Editing an antibody against histone H1

The starting design was an antibody Fv set against histone H1 from the Bacteroidota/Chlorobiota group, with its heavy-chain loops lying across the target's helices. Every structure and effect described here was predicted, and none was measured.

Target sequence: MKKSEIELNRYQELLQMVKSFETNFINFYKKGNKSAGVKLRKNMQTIRAYAKSIRFEVQDIRKNKVGIKTKKKNKGQISIFQ

Starting design: VH: QVQLQQSDAELVKPGASVKISCKASGYPFTRYHIHWAKQKPEQGLEWIGYIIIAAGWPKYNEKFKGKATLTADKSSSTAYMQLNSLTSEDSAVYFCKREYGNHWGQGTTLTVSS VL: DIQMTQSPASLSVSVGETVTITCRASENIKGRLAWYQQKQGKSPQLLVYAADDLADGVPSRFSGSGSGTQYSLKINSLQSEDFGSYYCQHSYTTTRTFGGGTRLEIK

This is the structural model for those sequences.
């Protein structure tokens, strides 16, 4: 994966988000901490909400609604970040 | 038209907490992250972090973990930054900014009496 | 974290002069750099994004350039309204770092 070609803060945000859940997984599945299960279910809702948002963003970019200049791409990529 | 309206200036005592608001209008609030920055008098800009509005998930500059807490209320289209355990080092103007485009709040001046 | 080293810290110049402000990243940020202008008592305003794209409404006397680790903002034929502070900021990762700023003063 070339970071500049993917240049998706969205990818890195999802990755960091999932990594931040690791302790809850360990506490629930490995250590049997029941309250960690409540936290894990919340973590999954967080992922679901952001995944939905990214689907919307991708669709908006495909329809050119986000204001990305299609004829001038940032180093061969579409960029919506500033 | 996109607007970010911040809450009024605050004068507070050391050790207190403050919650600064940033009300968004003119766009779908959950579509874009809200960033926060700090600027001490006559000094440069410091990035605090952002919140992924859709997910309610904050990302912090490590320097501000424990100091700042970023939240959002989707029903009121408002992002919040809470600052805890205030000291004179927290006296600054605080800005919110939408991640995409040129959309800044007007700034909120925080003065912590020393 | 990626550090942004901005220079000079300040300049005293006259209306009509041309200035260049530079920003160096501690690693390749692949053109993910913005320039902001801030007038005293105001919010920062976007001048340039993606290293060399002018934001809407920015006069053509402003231009950005650079790649890799080195970036510049050039202001041709300074106007009285151009005095203030200037900041670079990278957006290459999920974190952000501002440069230290450049104060542009009338002389």
């Amino acid at each position: 994966m070339k970071k500049s070609e993917i240049e998706l803060n969205r990818y890195q945000e999802l990755l960091q988000m999932v990594k931040s859940f690791e302790t809850n997984f360990i506490n629930f599945y490995k250590k049997g901490n029941k309250s960690a299960g409540v936290k894990l279910r919340k973590n999954m809702q967080t992922i679901r909400a952001y995944a939905k948002s990214i689907r919307f963003e991708v669709q908006d970019i495909r329809k050119n609604k986000v204001g990305i200049k299609t004829k001038k791409k940032n180093k061969g990529q579409i960029s919506i970040f500033q | 038209q996109v607007q970010l309206q911040q809450s009024d200036a605050e004068l507070v005592k050391p050790g207190a907490s403050v919650k600064i608001s940033c009300k968004a209008s003119g766009y779908p609030f959950t579509r874009y992250h809200i960033h926060w920055a700090k600027q001490k008098p006559e000094q440069g800009l410091e990035w605090i972090g952002y919140i992924i509005i859709a997910a309610g998930w904050p990302k912090y500059n490590e320097k501000f973990k424990g100091k700042a807490t970023l939240t959002a209320d989707k029903s009121s289209s408002t992002a919040y930054m809470q600052l805890n355990s205030l000291t004179s080092e927290d006296s600054a103007v605080y800005f919110c900014k939408r991640e995409y485009g040129n959309h800044w709040g007007q700034g909120t001046t925080l003065t912590v009496s020393s | 974290d990626i550090q942004m080293t901005q220079s000079p810290a300040s300049l005293s110049v006259s209306v009509g002069e041309t200035v260049t402000i530079t920003c160096r990243a501690s690693e390749n940020i692949k053109g993910r750099l913005a320039w902001y202008q801030q007038k005293q008592g105001k919010s920062p305003q976007l001048l340039v994004y993606a290293a060399d794209d002018l934001a809407d409404g920015v006069p053509s006397r402003f231009s950005g350039s650079g790649s890799g680790t080195q970036y510049s903002l050039k202001i041709n034929s300074l106007q009285s309204e151009d005095f203030g502070s200037y900041y670079c900021q990278h957006s290459y990762t999920t974190t952000r770092t501002f440069g230290g700023g450049t104060r542009l003063e009338i002389k």

Numbering runs sequentially along each chain, and residues without a chain label belong to the target. Heavy-chain H33 hydrogen-bonded to R10 and E13, while heavy-chain W57 rested against Q16, M17 and T46. Salt bridges joined heavy-chain E99 to R10, heavy-chain R31 to D60, and light-chain R32 to E7. Each design was compared with the best so far, the parent sequence, and only improvements were carried forward.

The first design changed heavy-chain W to R at position 57 and E to D at position 99. Its predicted binding fell far below the parent sequence's. No reliable pose emerged, but losing a broad aromatic surface in CDR-H2 and shortening the CDR-H3 acid that reached R10 could both have hurt.

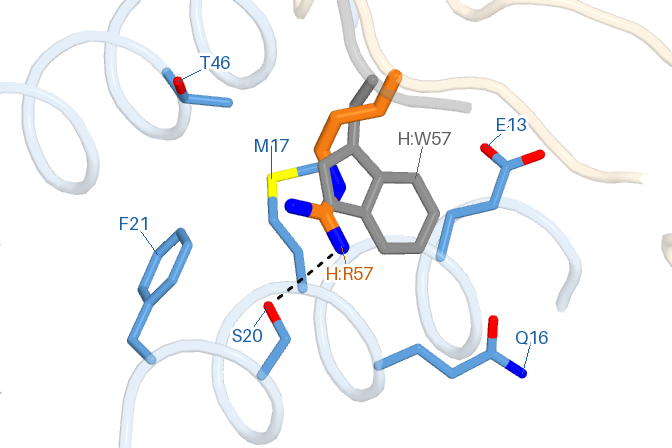
Heavy-chain W to R at position 57 near Q16, M17 and T46, with the old side chain gray, the new orange and target residues blue. Only one of the repeated predictions is pictured each time, with dashes for its possible hydrogen bonds; a bond that most other predictions lack is treated as absent in the text.

Next came heavy-chain Y to R at position 100, with light-chain K to E at position 30 and R to L at position 32. This design tied with the parent sequence on predicted affinity. In a shifted pose, heavy-chain R100 traded a hydrogen bond to G67's backbone for a salt bridge with E57. CDR-L1 gave up S4 and E7 as its leucine met I6, so gains and losses may have cancelled.

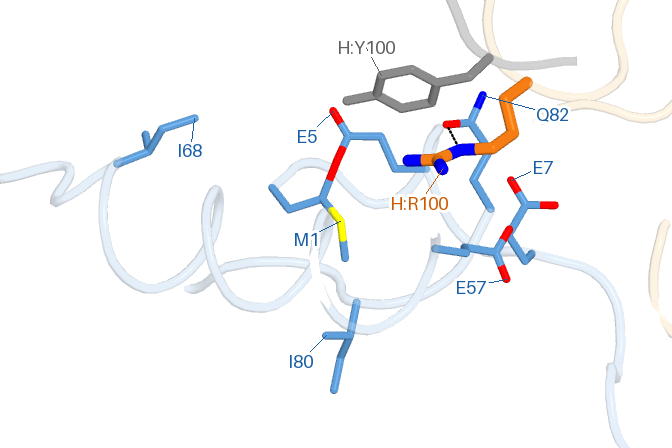
Heavy-chain Y to R at position 100, with E57, I68 and I80.

With heavy-chain H to I at position 33 and light-chain R to K at position 32, the binder ended up with far worse predicted binding. It could not be placed confidently, though isoleucine cannot supply the hydrogen bonds histidine made to R10 and E13.

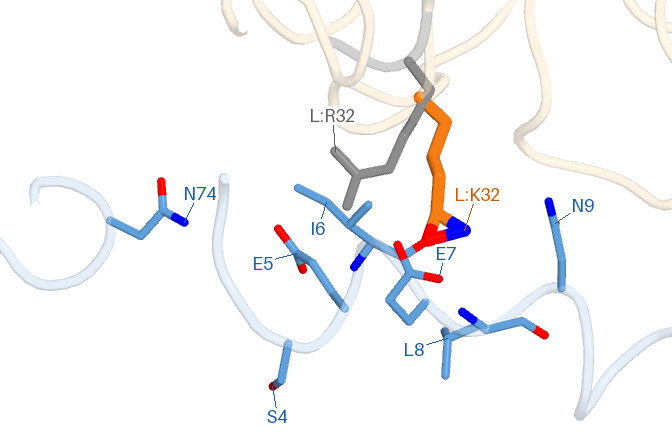
Light-chain R to K at position 32, with I6 and E7.

Heavy-chain G to A at position 101, with light-chain D to E at position 53, was expected to bind about as well as the parent sequence. The pose moved, CDR-H3 lost a backbone hydrogen bond to Q82, and the longer CDR-L2 acid only grazed K71.

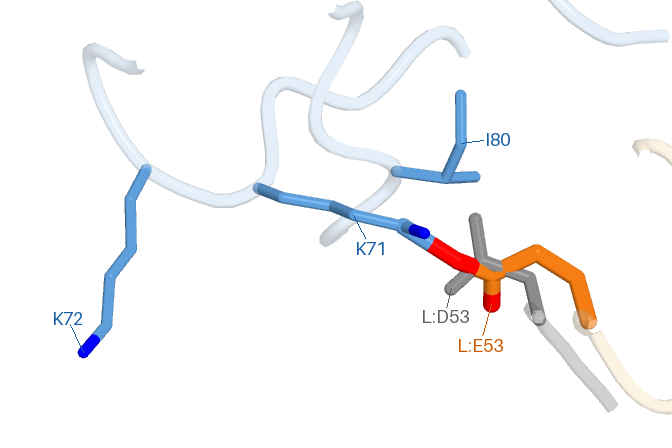
Light-chain D to E at position 53, with K71 and K72.

Changing heavy-chain A to D at position 55 and light-chain Y to F at position 92 was predicted to be highly detrimental. No dependable pose resulted. The alanine had lain against the target's Y50, where burying a charge would plausibly be costly.

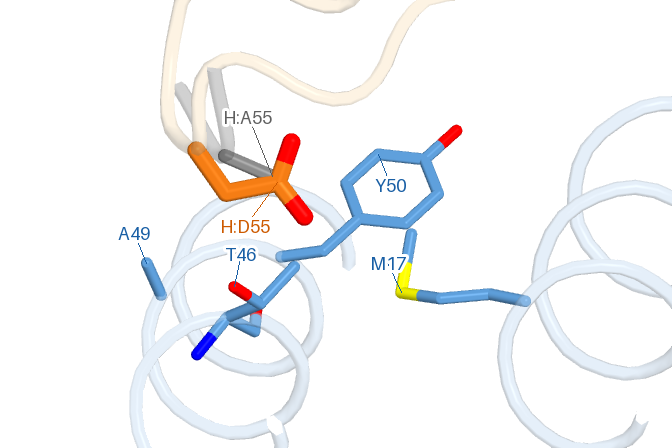
Heavy-chain A to D at position 55, overlaid on the earlier pose, with T46 and Y50.

Another design changed light-chain K to N at position 30 and G to I at position 31. Its computed binding paralleled the parent sequence's. Neither new side chain held the target. As the pose shifted, light-chain S91 gained packing against F81 and light-chain T94 lost packing against Q16.

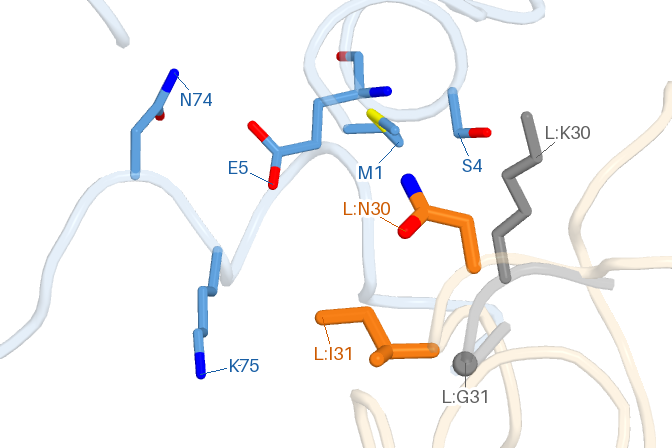
Light-chain K to N at position 30 and G to I at position 31, with M1 and S4.

Heavy-chain T to R at position 30, with light-chain R to S at position 96, tied on modelled affinity. Both original residues had made only marginal contact. In the altered pose, heavy-chain W57 gained a hydrogen bond to S20, perhaps offsetting those CDR-H2 lost to E13 and Q16.

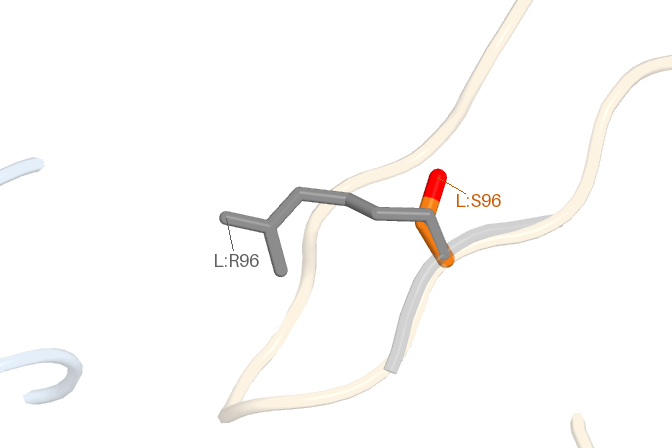
Light-chain R to S at position 96, with the old binder overlaid on the new pose.

As for light-chain K to Q at position 30 and G to A at position 31, predicted binding stayed about the same. Packing against S4 gave way to glancing contacts with M1, suggesting again that these positions contributed little.

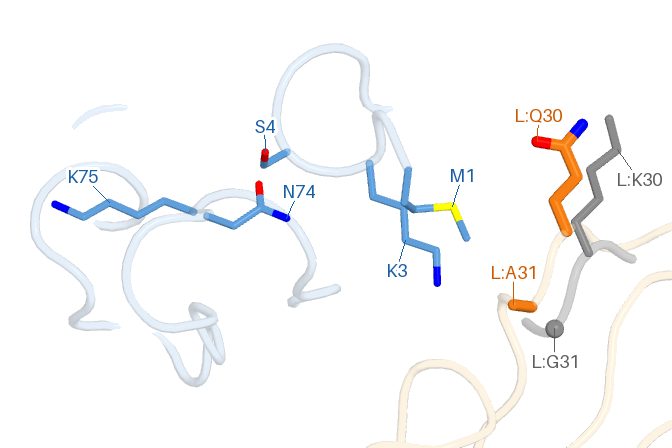
Light-chain K to Q at position 30 and G to A at position 31, with M1 and S4.

Heavy-chain Y to R at position 100, now with light-chain T to P at position 94, was predicted to bind better than the parent sequence. The pose shifted, and the arginine paired with E57 and lay against I78 and I80, despite the nearby positive charge of R10. The CDR-L3 proline exchanged Q16 contacts for packing against E13. The arginine had earlier tied with other partners, so neither edit can take sole credit. Both were carried forward.

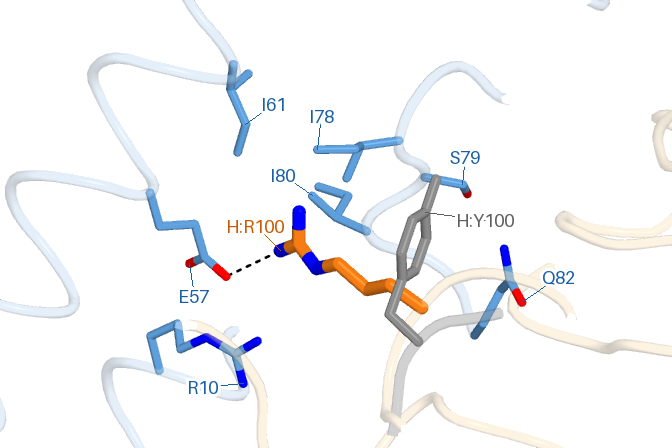
Heavy-chain Y to R at position 100, with R10, E57, I78 and I80.

Applied to this new parent sequence, heavy-chain P to A at position 58 and light-chain D to E at position 53 were predicted to benefit binding. Their own contacts hardly explain it, since the alanine held nothing and the glutamate merely brushed K3. Removing proline may have let CDR-H2 settle differently, as neighbouring heavy-chain W57 gained a hydrogen bond to S20. Both edits stayed.

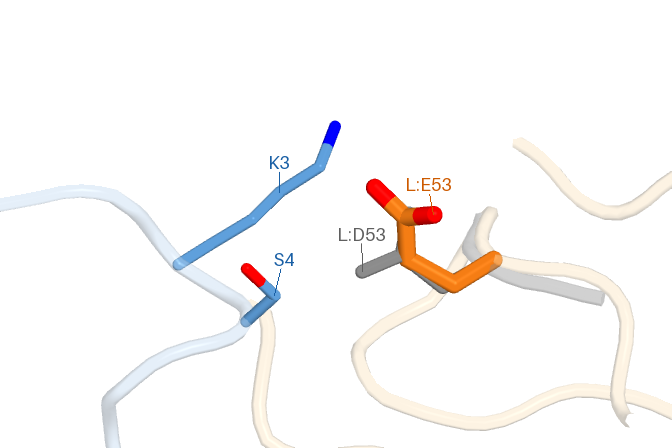
Light-chain D to E at position 53, with K3 and S4, the old binder overlaid on the new pose.

The next design changed heavy-chain R to G at position 31 and H to Y at position 33. It underperformed the parent sequence in predicted binding. CDR-H1 lost its salt bridge to D60, and the bulkier tyrosine kept the hydrogen bond to E13 but not those to R10 and the target's Y50.

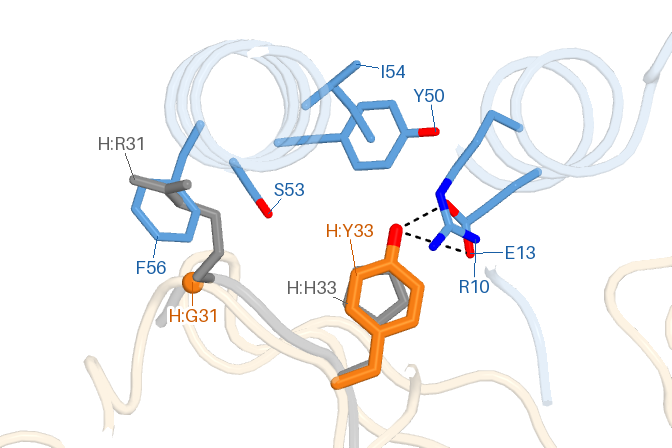
Heavy-chain R to G at position 31 and H to Y at position 33, with R10, E13 and F56, overlaid in the new pose.

Heavy-chain A to D at position 54 and E to W at position 99, with light-chain R to Q at position 96, lost heavily on computed affinity. Tryptophan packed broadly, against R10, Y50 and I54 among others, but the pose moved and the salt bridges to R10 and D60 disappeared. Extra packing apparently could not replace the polar network.

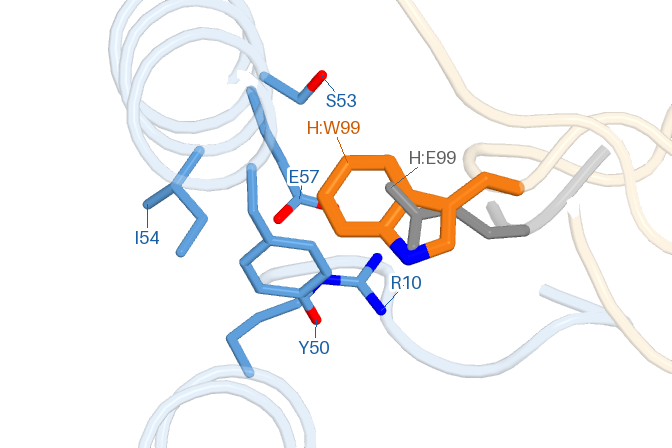
Heavy-chain E to W at position 99, with R10, Y50 and I54, overlaid in the new pose.

With heavy-chain R to E at position 31 and light-chain Y to H at position 49, modelled binding ended up far worse. Glutamate could not pair with D60 and may have been repelled by it, while the smaller framework ring no longer rested on Q82.

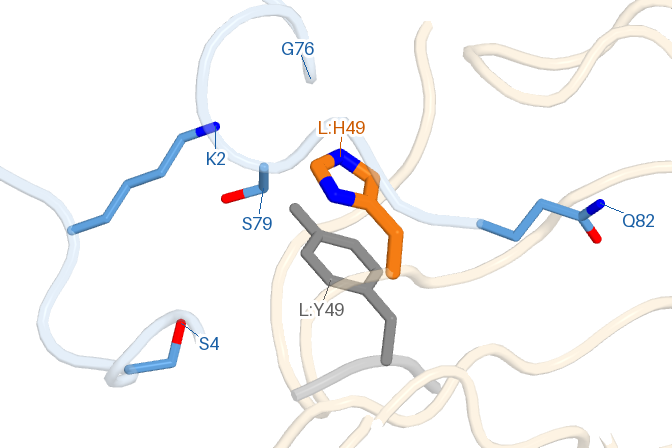
Light-chain Y to H at position 49, with S79 and Q82.

Heavy-chain A to L at position 55, with light-chain Y to K at position 49 and Y to G at position 92, was expected to bind far worse than the parent sequence. Leucine reached T46 and A49, but heavy-chain W57 lost contacts with Q16 and S20, suggesting that the added bulk displaced the loop. The lysine found no stable partner.

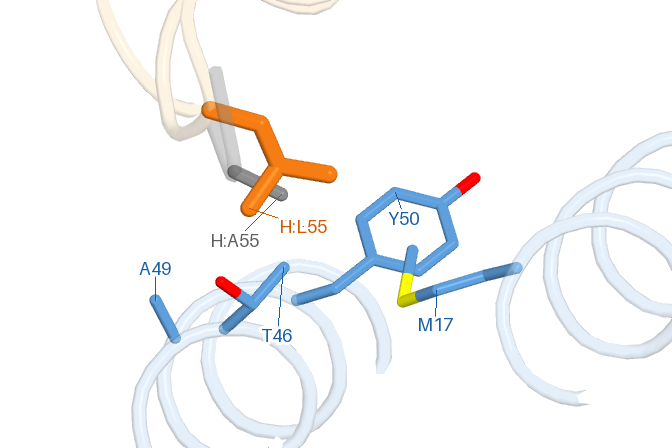
Heavy-chain A to L at position 55, with T46, A49 and Y50.

Changing heavy-chain H to N at position 33 and A to V at position 54, plus light-chain S to L at position 91, was predicted to be beneficial. The compact asparagine kept the hydrogen bond to E13, valine nestled against the target's Y50 and S53, and leucine added packing against E7. Better filling of the interface may explain the gain, and all three edits joined the parent sequence.

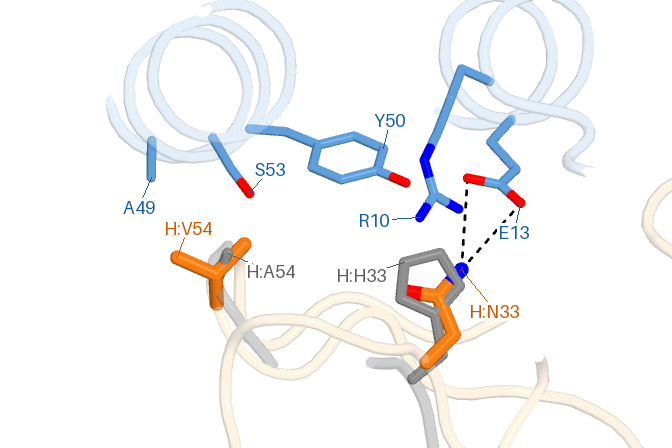
Heavy-chain H to N at position 33 and A to V at position 54, with E13, Y50 and S53.

Then came heavy-chain V to I at position 54, K to A at position 97 and E to F at position 99. Predicted binding fell far short of the parent sequence's. Phenylalanine forfeited the salt bridge to R10 without finding a replacement contact, and isoleucine lost the target's Y50 as the pose changed.

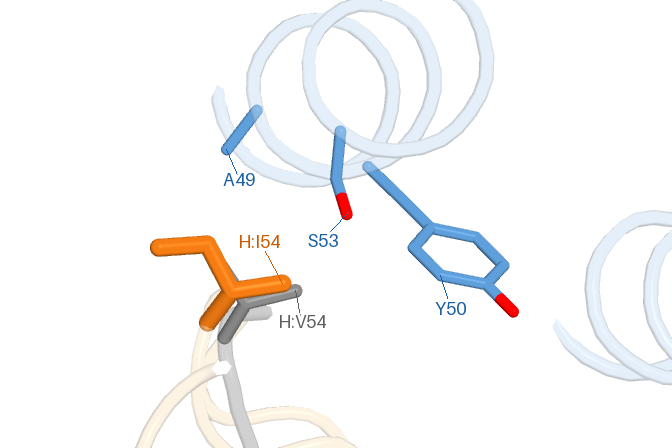
Heavy-chain V to I at position 54, with A49, Y50 and S53.

Heavy-chain R to K at position 31, with light-chain R to K at position 32 and Y to H at position 49, tied on predicted affinity. The D60 salt bridge and framework packing around K3 and S4 were lost, so the contacts do not explain the tie, although both lysines preserved positive charge.

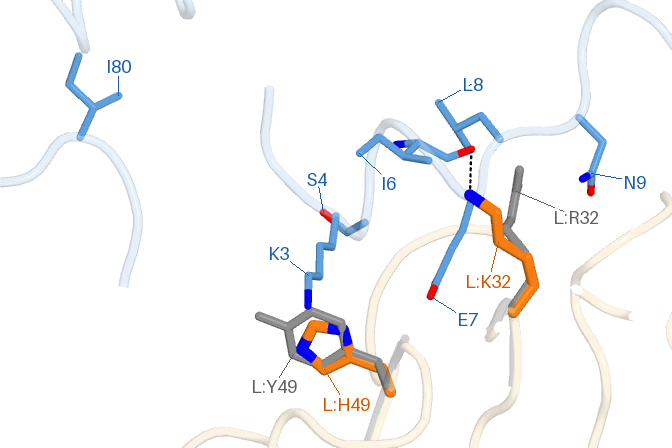
Light-chain R to K at position 32 and Y to H at position 49, with K3, I6 and E7.

As for light-chain Y to F at position 49, D to V at position 56 and Y to S at position 92, computed binding remained about as before. Phenylalanine still met K3, and valine stayed clear of the target. Serine kept the hydrogen bond to N9, which ran through the binder's backbone and so needed no ring.

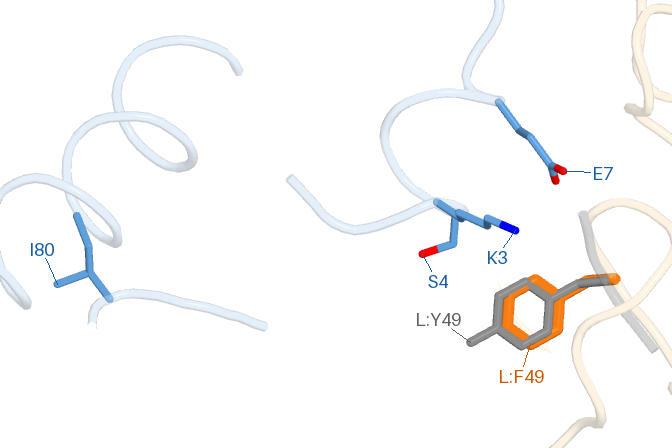
Light-chain Y to F at position 49, with K3, S4 and E7.

The best design overall carried heavy-chain N33, V54, A58 and R100 with light-chain E53, L91 and P94, and was predicted to bind far better than the start.

Final design: VH: QVQLQQSDAELVKPGASVKISCKASGYPFTRYNIHWAKQKPEQGLEWIGYIIIVAGWAKYNEKFKGKATLTADKSSSTAYMQLNSLTSEDSAVYFCKRERGNHWGQGTTLTVSS VL: DIQMTQSPASLSVSVGETVTITCRASENIKGRLAWYQQKQGKSPQLLVYAADELADGVPSRFSGSGSGTQYSLKINSLQSEDFGSYYCQHLYTPTRTFGGGTRLEIK

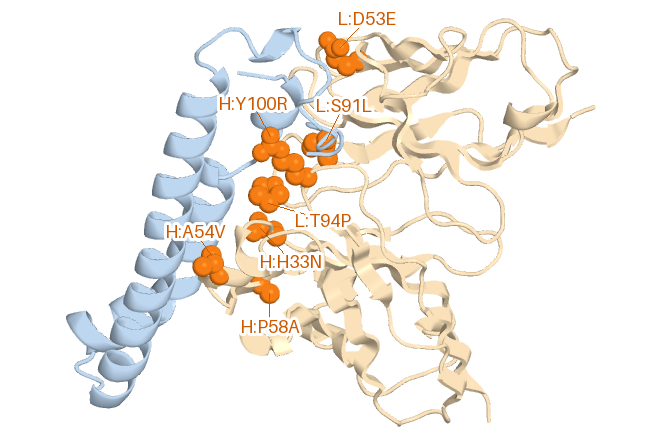
The final complex, with the target pale blue, the binder pale orange and changed side chains as orange spheres.

The predictions favored a polar centre flanked by close packing. In the confidently modelled final interface, heavy-chain E99 paired with R10 and a compact heavy-chain N33 hydrogen-bonded to E13. Aromatic heavy-chain W57 covered M17, F21 and T46, while modestly sized heavy-chain I52 and V54 met the target's Y50. Light-chain L91 and P94 supplied nonpolar packing between E7 and Q16. Complementary charges completed the site, with heavy-chain R31 at D60, heavy-chain R100 now at E5, and light-chain E53 at K3.

Because edits always came together, the cautions are inferences. The predictions argued against replacing heavy-chain E99 or W57, removing the positive charge at heavy-chain position 31, putting isoleucine or tyrosine at heavy-chain position 33, and placing acids or anything larger than valine at heavy-chain positions 54 and 55.